Substitutions in a nanobody against a Paenibacillus HPr domain-containing protein

The target is an HPr domain-containing protein from Paenibacillus.

Target sequence: MQRTTQIGWEISKTANQFKSSCVLKFGTVAVDAKSILSVFVTLADQQQYELYVIGPDAEEAKRAMSDLFARYDLSYVIK

Starting nanobody, numbered sequentially along the chain: QVQLQESGGGLVQAGGSLRLSCAASGRTSSIDVLGWYRQAPGKERELVATISDGGSLIYADSVRGRFTIARDNAKNTVYLQMNSLNPEDTAVYYCNALTVNFRRQTAEHYWGQGTQVTVSS

Folding the sequences together gives this model.
Amino acid sequence: MQRTTQIGWEISKTANQFKSSCVLKFGTVAVDAKSILSVFVTLADQQQYELYVIGPDAEEAKRAMSDLFARYDLSYVIK
Amino acid sequence: QVQLQESGGGLVQAGGSLRLSCAASGRTSSIDVLGWYRQAPGKERELVATISDGGSLIYADSVRGRFTIARDNAKNTVYLQMNSLNPEDTAVYYCNALTVNFRRQTAEHYWGQGTQVTVSS
Repeated sequence: MQRTTQIGWEISKTANQFKSSCVLKFGTVAVDAKSILSVFVTLADQQQYELYVIGPDAEEAKRAMSDLFARYDLSYVIK
Repeated sequence: QVQLQESGGGLVQAGGSLRLSCAASGRTSSIDVLGWYRQAPGKERELVATISDGGSLIYADSVRGRFTIARDNAKNTVYLQMNSLNPEDTAVYYCNALTVNFRRQTAEHYWGQGTQVTVSS
């Protein structure tokens, strides 16, 4: 299944592999990317996403999340 | 399937209050998150507030402190109390239900028809 559903699950699963905090921002809403329900509430529309990663393994987490977003051709900015 | 019906919209002066209601019917036991989104003319739809079946809350920064989302499980109804309204809150407000099937890894959004909120200066 190659839809928003698959992307939402992969975002949460990937973020949960890391100790770093992963915050997914959409408009004026920011949510914990490790929470699957929170991720899905942000995936209601096609928008540019902002990803904020802070923590001890932040560079690894950013790389993994960037690869995921590129694989699904999502519009995003990592900060 | 989930069906949603909004009510409570209308015209209100700046500084005023409104309470929106959304009644859910159908397969309501499958609903994981209920919430409100809004769309102003010429703008993209934005999330306003959500409440999960476990009680977790999300608010957009633009409404935090002014709006309160609450759920009455006995009535399968979600409410949005909107205080300190300003003209920039003018929009069509949509109720939304999110259902997630963790075993099948699927998710669906169900939308209401929308209710107009107009805030005059």

All structures and binding effects described here come from computation, and none has been measured in a laboratory.

The first mutant, L98M, is predicted to bind worse than the starting nanobody. Leu98, in the binder's CDR3, rests against the target's Phe40. Methionine is also hydrophobic, though longer and more flexible, but this mutant cannot be placed reliably on the target, so there are no new contacts to explain the loss. The starting design remains the running best.

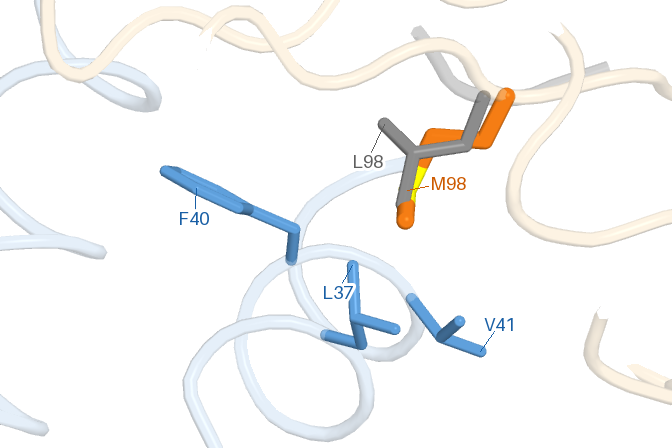
L98M near target residues Leu37, Phe40 and Val41, with the old side chain in gray, the new one in orange and the target's residues in blue. Each close-up shows one of several predicted models, with close polar atoms joined by dashes; only those that persist from model to model count as bonds in the text.

H109F, also in CDR3, is expected to enhance affinity. The binder's His109 hydrogen-bonds to the backbone of target Phe40 and touches Ala44. Phenylalanine gives up that bond and lies against target Phe40, Leu43 and Ala44, which suggests that covering this hydrophobic stretch of helix is worth more than the polar contact. Elsewhere, binder Val100 moves from target Trp9 to Phe40, and binder Thr50 leaves target Val41. The H109F mutant becomes the running best.

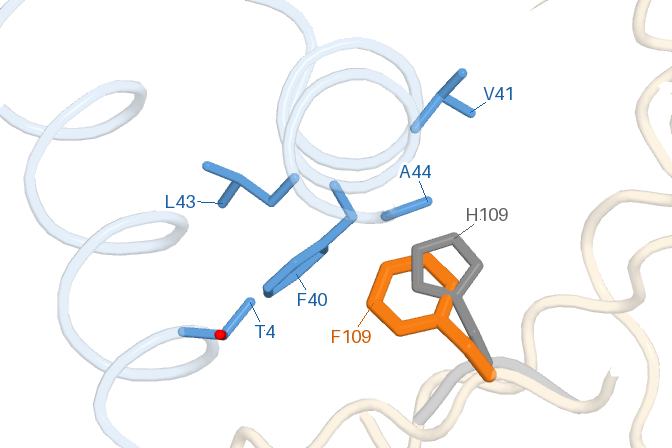
H109F beside the target's Phe40, Val41, Leu43 and Ala44.

With T106I/F109M, predicted affinity is lower than for the running best. CDR3 position 106 only grazes target Thr5 and Trp9, as either threonine or isoleucine. Met109 keeps the contact with target Ala44 but loses Phe40 and Leu43. Some packing is gained elsewhere, while the salt bridge from binder Arg45 to target Asp45 and the backbone hydrogen bond from binder Ser62 to target Thr28 disappear. Losing the ring is the likelier cause, although the substitutions are not tested apart. Neither is kept.

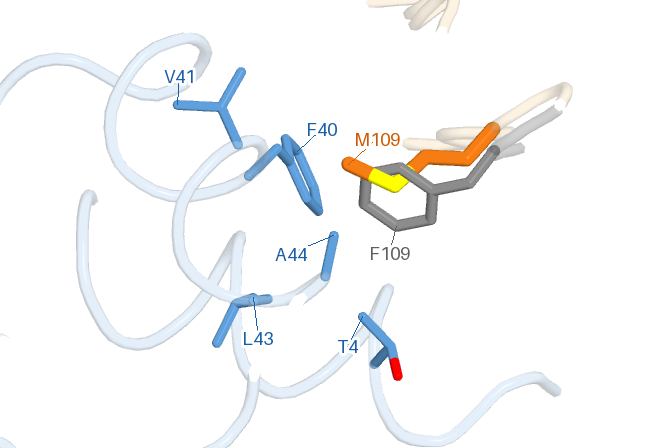
F109M with target residues Phe40, Val41, Leu43 and Ala44.

The CDR3 pair A107K/F109L is predicted to bind far more weakly. In the running best, Ala107 sits against target Phe40, and Phe109 covers that residue along with Leu43 and Ala44. The mutant brings a long, charged side chain to this nonpolar patch and removes an aromatic ring from it. Either could be harmful, and with no dependable model of the complex their effects cannot be separated.

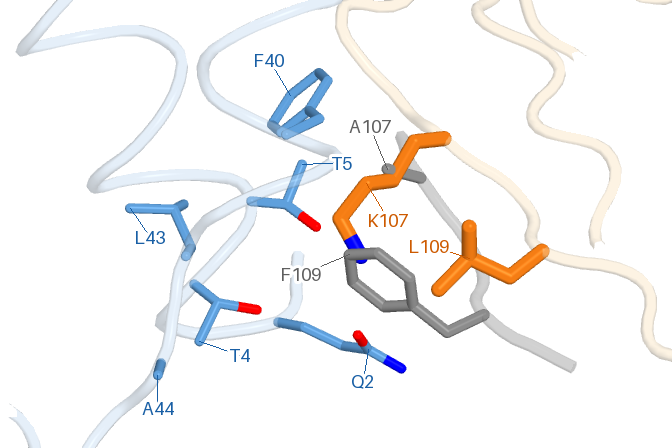
A107K/F109L among target residues including Thr5, Phe40, Leu43 and Ala44.

F109I on its own is expected to reduce affinity sharply. No convincing bound arrangement emerges to show what becomes of the contacts with target Phe40, Leu43 and Ala44. Hydrophobicity alone is apparently not enough at binder position 109: isoleucine branches close to the backbone and lacks the reach and flat face of phenylalanine. Phe109 stays.

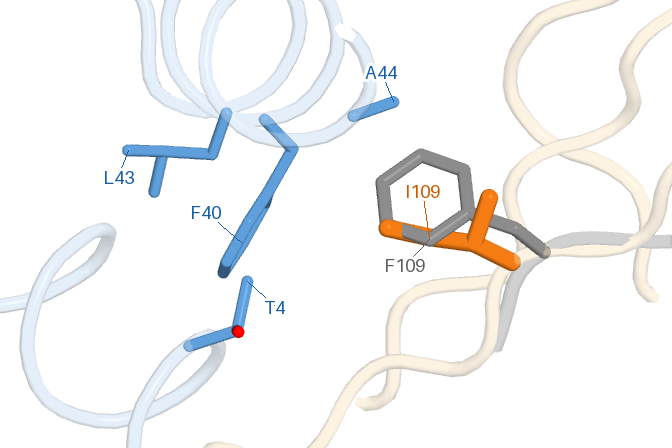
F109I next to the target's Thr4, Phe40, Leu43 and Ala44.

In CDR2, I58Q is predicted to impair binding. The binder's Ile58 leans on Val31, in a strand of the target, and a polar amide is plausibly a poorer partner for that valine. The mutant's position on the target is uncertain, so this reading rests on the old contact alone. The running best still carries only H109F.

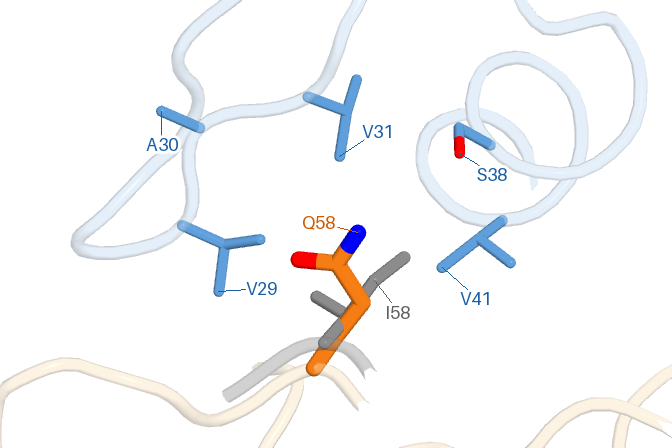
I58Q with target residues Val29, Val31, Ser38 and Val41.

The D32N/Q105M mutant is predicted to bind more tightly. In CDR1, Asn32 touches target Leu37 as the aspartate does, but without a negative charge. In CDR3, Met105 keeps the glutamine's packing against target Trp9, though the backbone hydrogen bond to that residue is lost. Both substitutions put a less polar side chain beside a hydrophobic target residue, which may explain the gain, but neither can be credited separately. Both are carried forward, making D32N/Q105M/H109F the running best.

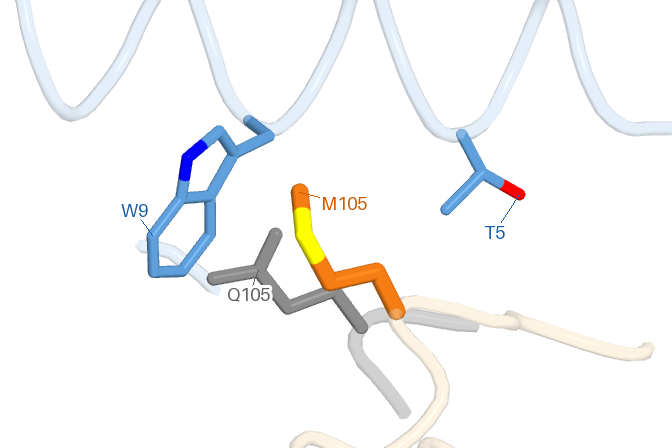
Q105M beside the target's Thr5 and Trp9.

F109H, which restores the starting residue at that position, has lower predicted affinity. Histidine recovers its hydrogen bond to the backbone of target Phe40 and still touches Ala44, but the packing against Phe40 and Leu43 goes, as does the contact between binder Ile58 and target Val31. This mirrors the H109F result in a new background and supports the idea that the patch prefers a nonpolar ring. Phenylalanine is retained.

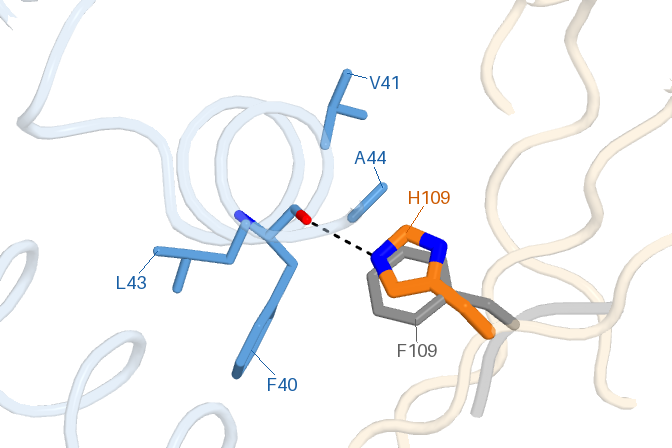
F109H near target residues Phe40, Val41, Leu43 and Ala44.

A107L is predicted to bind much worse than the running best. The binder's Ala107 makes a backbone hydrogen bond to target Thr5 while tucking against Phe40. The leucine mutant has no well-defined placement on the target. Because leucine is also nonpolar, size is the probable problem: a backbone held this close to the target may leave room for little more than a methyl group.

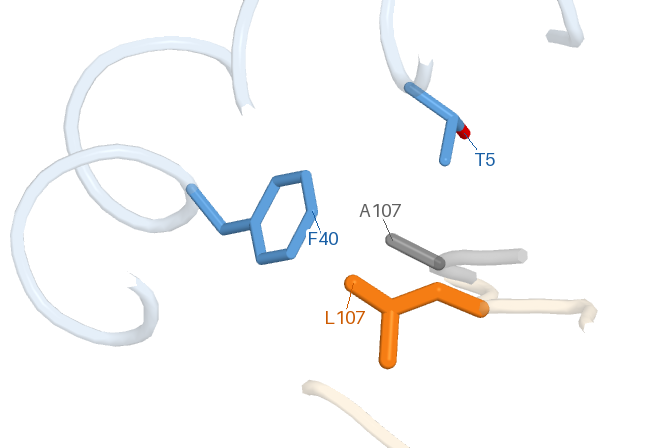
A107L laid onto the earlier design's pose, with the target's Thr5 and Phe40.

Predicted affinity falls steeply with F109P. Proline cannot span target Phe40, Leu43 and Ala44 as a phenyl ring does, and it also restricts the backbone and removes an amide hydrogen, which could distort this end of CDR3. The modelled complex is too uncertain to distinguish these explanations, and the substitution is dropped.

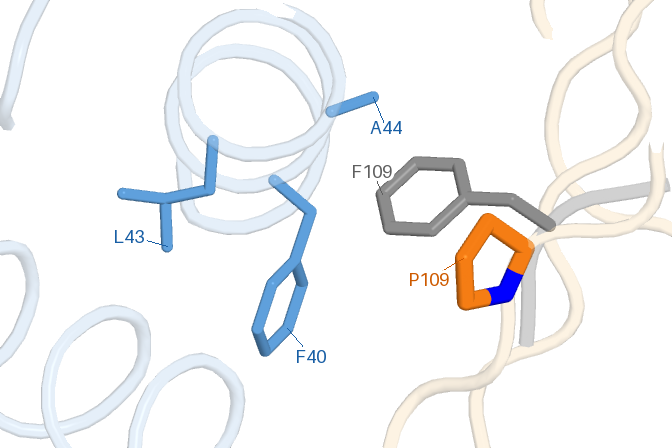
F109P with the target's Phe40, Leu43 and Ala44.

V33A, in CDR1, is expected to reduce affinity greatly. The binder's Val33 lies against Leu37 and Val41, a turn apart on the target helix, whereas alanine only just reaches Val41. New packing appears elsewhere, from binder Leu47 and Thr50 to target Val41 and from binder Arg45 to target Asp45, but does not compensate. Valine's bulk seems to be needed to fill the space over the helix, and Val33 is kept.

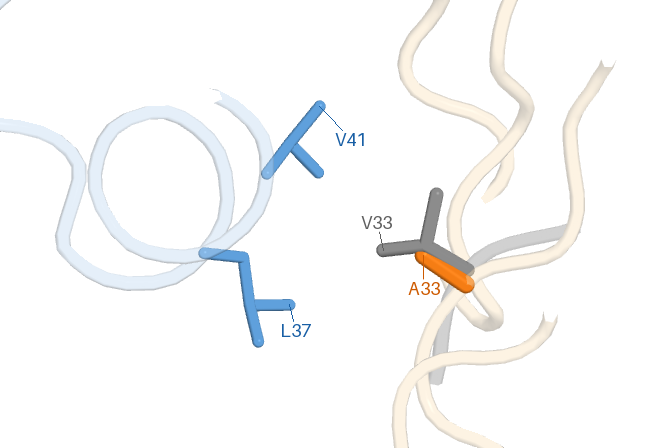
V33A beside target residues Leu37 and Val41.

Combining substitutions in CDR2 and CDR3, I58L/A107D is predicted to impair binding severely. In the running best, Ile58 contacts target Val31 and Ser38, and Ala107 contacts target Thr5 and Phe40. The mutant yields no trustworthy complex for comparison. A carboxylate beside the target's Phe40 looks more disruptive than an exchange of isoleucine for its isomer, but the pair does not isolate either effect. Neither goes forward.

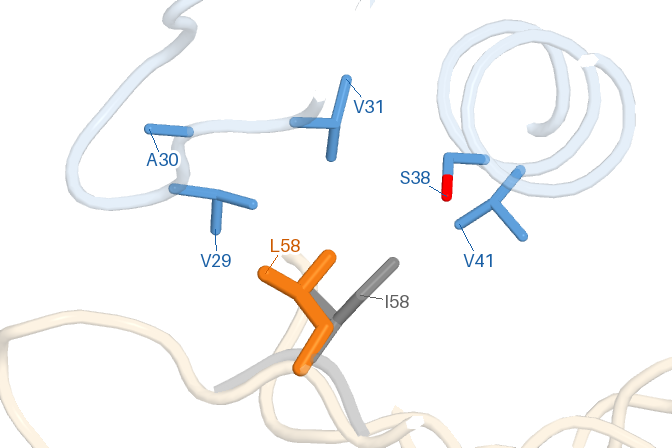
I58L laid onto the earlier design's pose, near the target's Val29, Val31, Ser38 and Val41.

L98M, now made on the D32N/Q105M/H109F background, is predicted to improve binding. Leucine and methionine both contact target Phe40 and Val41 here, so the partners of position 98 do not explain the gain. Elsewhere, binder Met105 picks up target Ile36, and binder Asn32 loses target Leu37. The same substitution is unfavorable in the starting design, so its value appears to depend on the surrounding residues, perhaps because a flexible side chain fits better once they have changed. The running best is now D32N/L98M/Q105M/H109F.

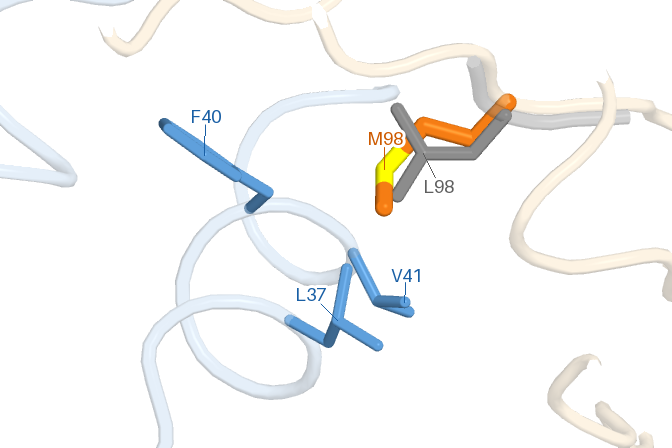
L98M with the target's Leu37, Phe40 and Val41.

R103A leaves predicted affinity essentially unchanged. Although it belongs to CDR3, position 103 makes no consistent contact with the target as either arginine or alanine. That probably explains why removing a large, charged side chain matters so little. The running best keeps Arg103.

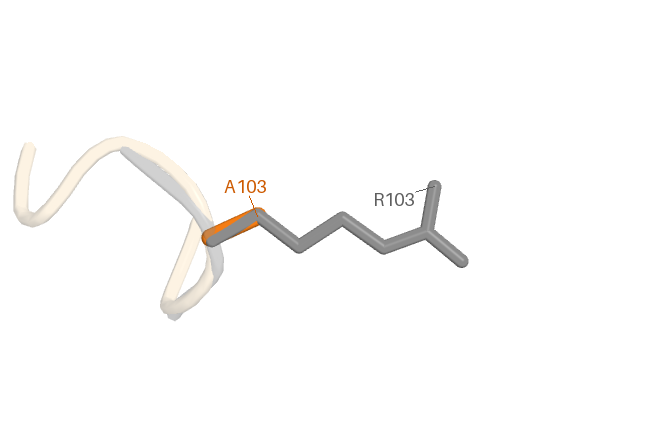
R103A, with no target residue close enough to be drawn.

For I58V/F109Y, predicted affinity is far lower. In the running best, Ile58 only brushes target Val29, Val31, Ser38 and Val41, and the shorter valine keeps just the light contacts with Val29 and Val31. Phe109 now rests on target Leu43 and Ala44. Tyr109 keeps Ala44, trades Leu43 for Phe40 and hydrogen-bonds to the Phe40 backbone. The lost Leu43 contact and the smaller residue at binder position 58 may both contribute, and neither substitution is adopted.

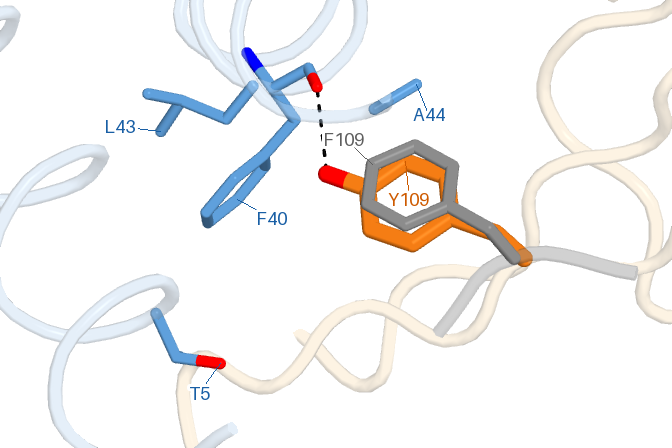
F109Y near target residues Thr5, Phe40, Leu43 and Ala44.

The A107Y mutant is predicted to bind much more weakly. Tyrosine touches target Thr5 and Leu43, but loses the alanine's backbone hydrogen bond to Thr5 and its packing against Phe40. The nanobody shifts on the target, and binder Asp61 loses a backbone hydrogen bond to target Thr28 while binder Met105 leaves target Ile36. As with leucine, the likely cause is too much bulk in a tight space, here with effects well beyond the substituted site. Ala107 stays.

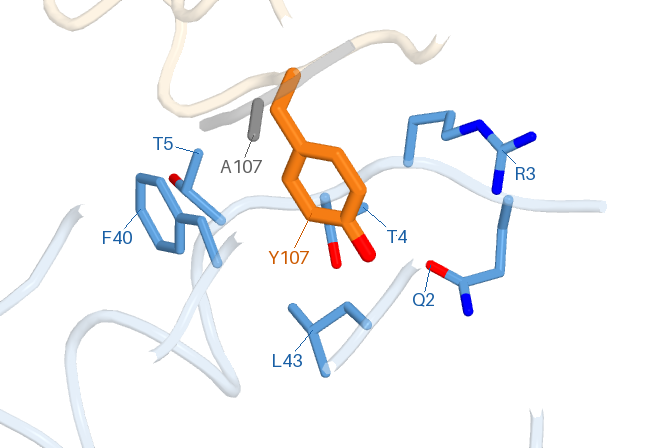
A107Y among the target's Gln2, Arg3, Thr4, Thr5, Phe40 and Leu43.

F109I, repeated on the current running best, is again predicted to bind far worse. The ring that lies on target Leu43 and Ala44 is removed, and the mutant does not settle into a credible binding position. The substitutions gained since the earlier attempt evidently do not make a branched aliphatic residue acceptable here.

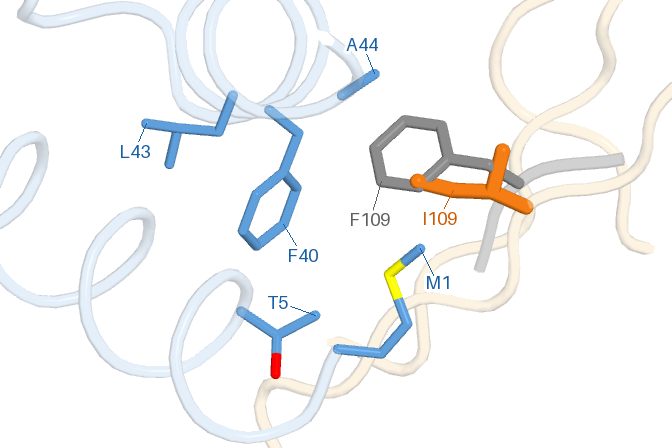
F109I with target residues Thr5, Phe40, Leu43 and Ala44.

A107N/F109Y is expected to cause a large drop in affinity. It alters both the alanine facing target Thr5 and Phe40 and the ring facing target Leu43 and Ala44, and the new contacts cannot be determined with confidence. The result fits the poor showing of every other larger residue at binder position 107, although the tyrosine may share responsibility. The running best is unchanged.

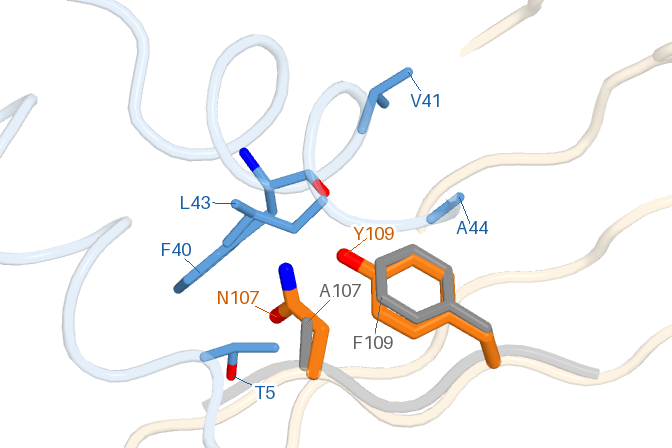
A107N/F109Y laid onto the earlier design's pose, with the target's Thr5, Phe40, Leu43 and Ala44.

T106I/F109Y is predicted to bind worse than the running best. Position 106 stays at the margin of the interface, with threonine skimming target Thr5 and Phe40 and isoleucine skimming only Thr5. Tyr109 again contacts target Phe40 and Ala44 and bonds to the Phe40 backbone, while losing Leu43. As with histidine, the added hydrogen bond accompanies weaker predicted binding, though tyrosine is never tested alone. Neither substitution is kept.

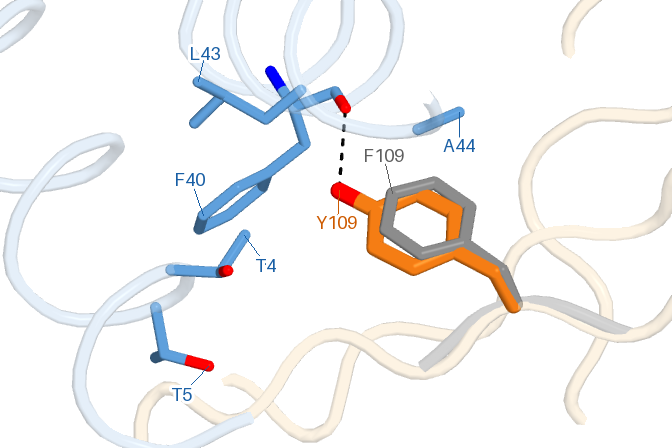
F109Y beside the target's Thr4, Thr5, Phe40, Leu43 and Ala44.

The best design overall is D32N/L98M/Q105M/H109F. It is predicted to bind far better than the starting nanobody, and its interface is modelled with confidence.

Final sequence: QVQLQESGGGLVQAGGSLRLSCAASGRTSSINVLGWYRQAPGKERELVATISDGGSLIYADSVRGRFTIARDNAKNTVYLQMNSLNPEDTAVYYCNAMTVNFRRMTAEFYWGQGTQVTVSS

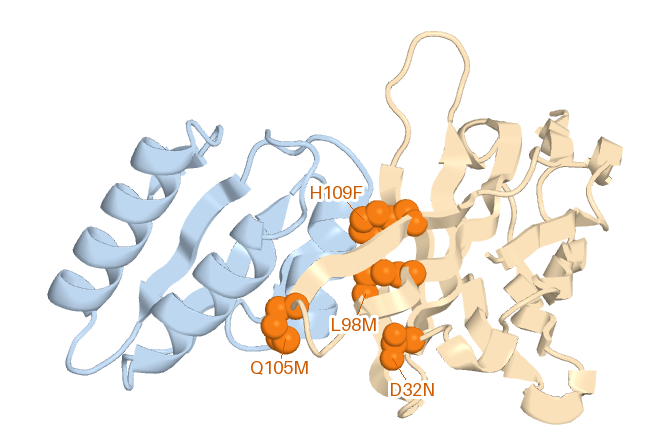
The whole final complex, with the target in pale blue, the binder in pale orange and the side chains that differ from the start as orange spheres.

The predictions favor a binder that covers the target's hydrophobic helical surface, from Ile36 to Ala44 together with Trp9, with nonpolar side chains of the proper size. CDR3 supplies most of them. Phenylalanine is the best residue tried at position 109, over target Leu43 and Ala44. Position 107 favors a small alanine, which fits against target Phe40 while its backbone bonds to Thr5. Binder Val100 also meets Phe40. Met98 covers target Phe40 and Val41, but is favored over leucine only with the other retained substitutions present. Met105 lies on target Trp9 and Ile36, and its benefit is seen only jointly with Asn32.

Outside CDR3, the predictions favor keeping the bulk of Val33 against target Val41, and isoleucine over glutamine at position 58. The framework adds contacts that no mutant tests directly: Tyr37 and Trp111 on target Ala44, Leu47 on target Val29, a salt bridge from Arg45 to target Asp45, and backbone hydrogen bonds from Asp61 and Ser62 to target Thr28.

The changes to avoid in the binder are enlarging Ala107, shrinking Val33, and replacing Phe109 with an aliphatic residue or proline. A more polar ring at position 109 also looks unfavorable, even when it gains a hydrogen bond, with firmer evidence for histidine than for tyrosine.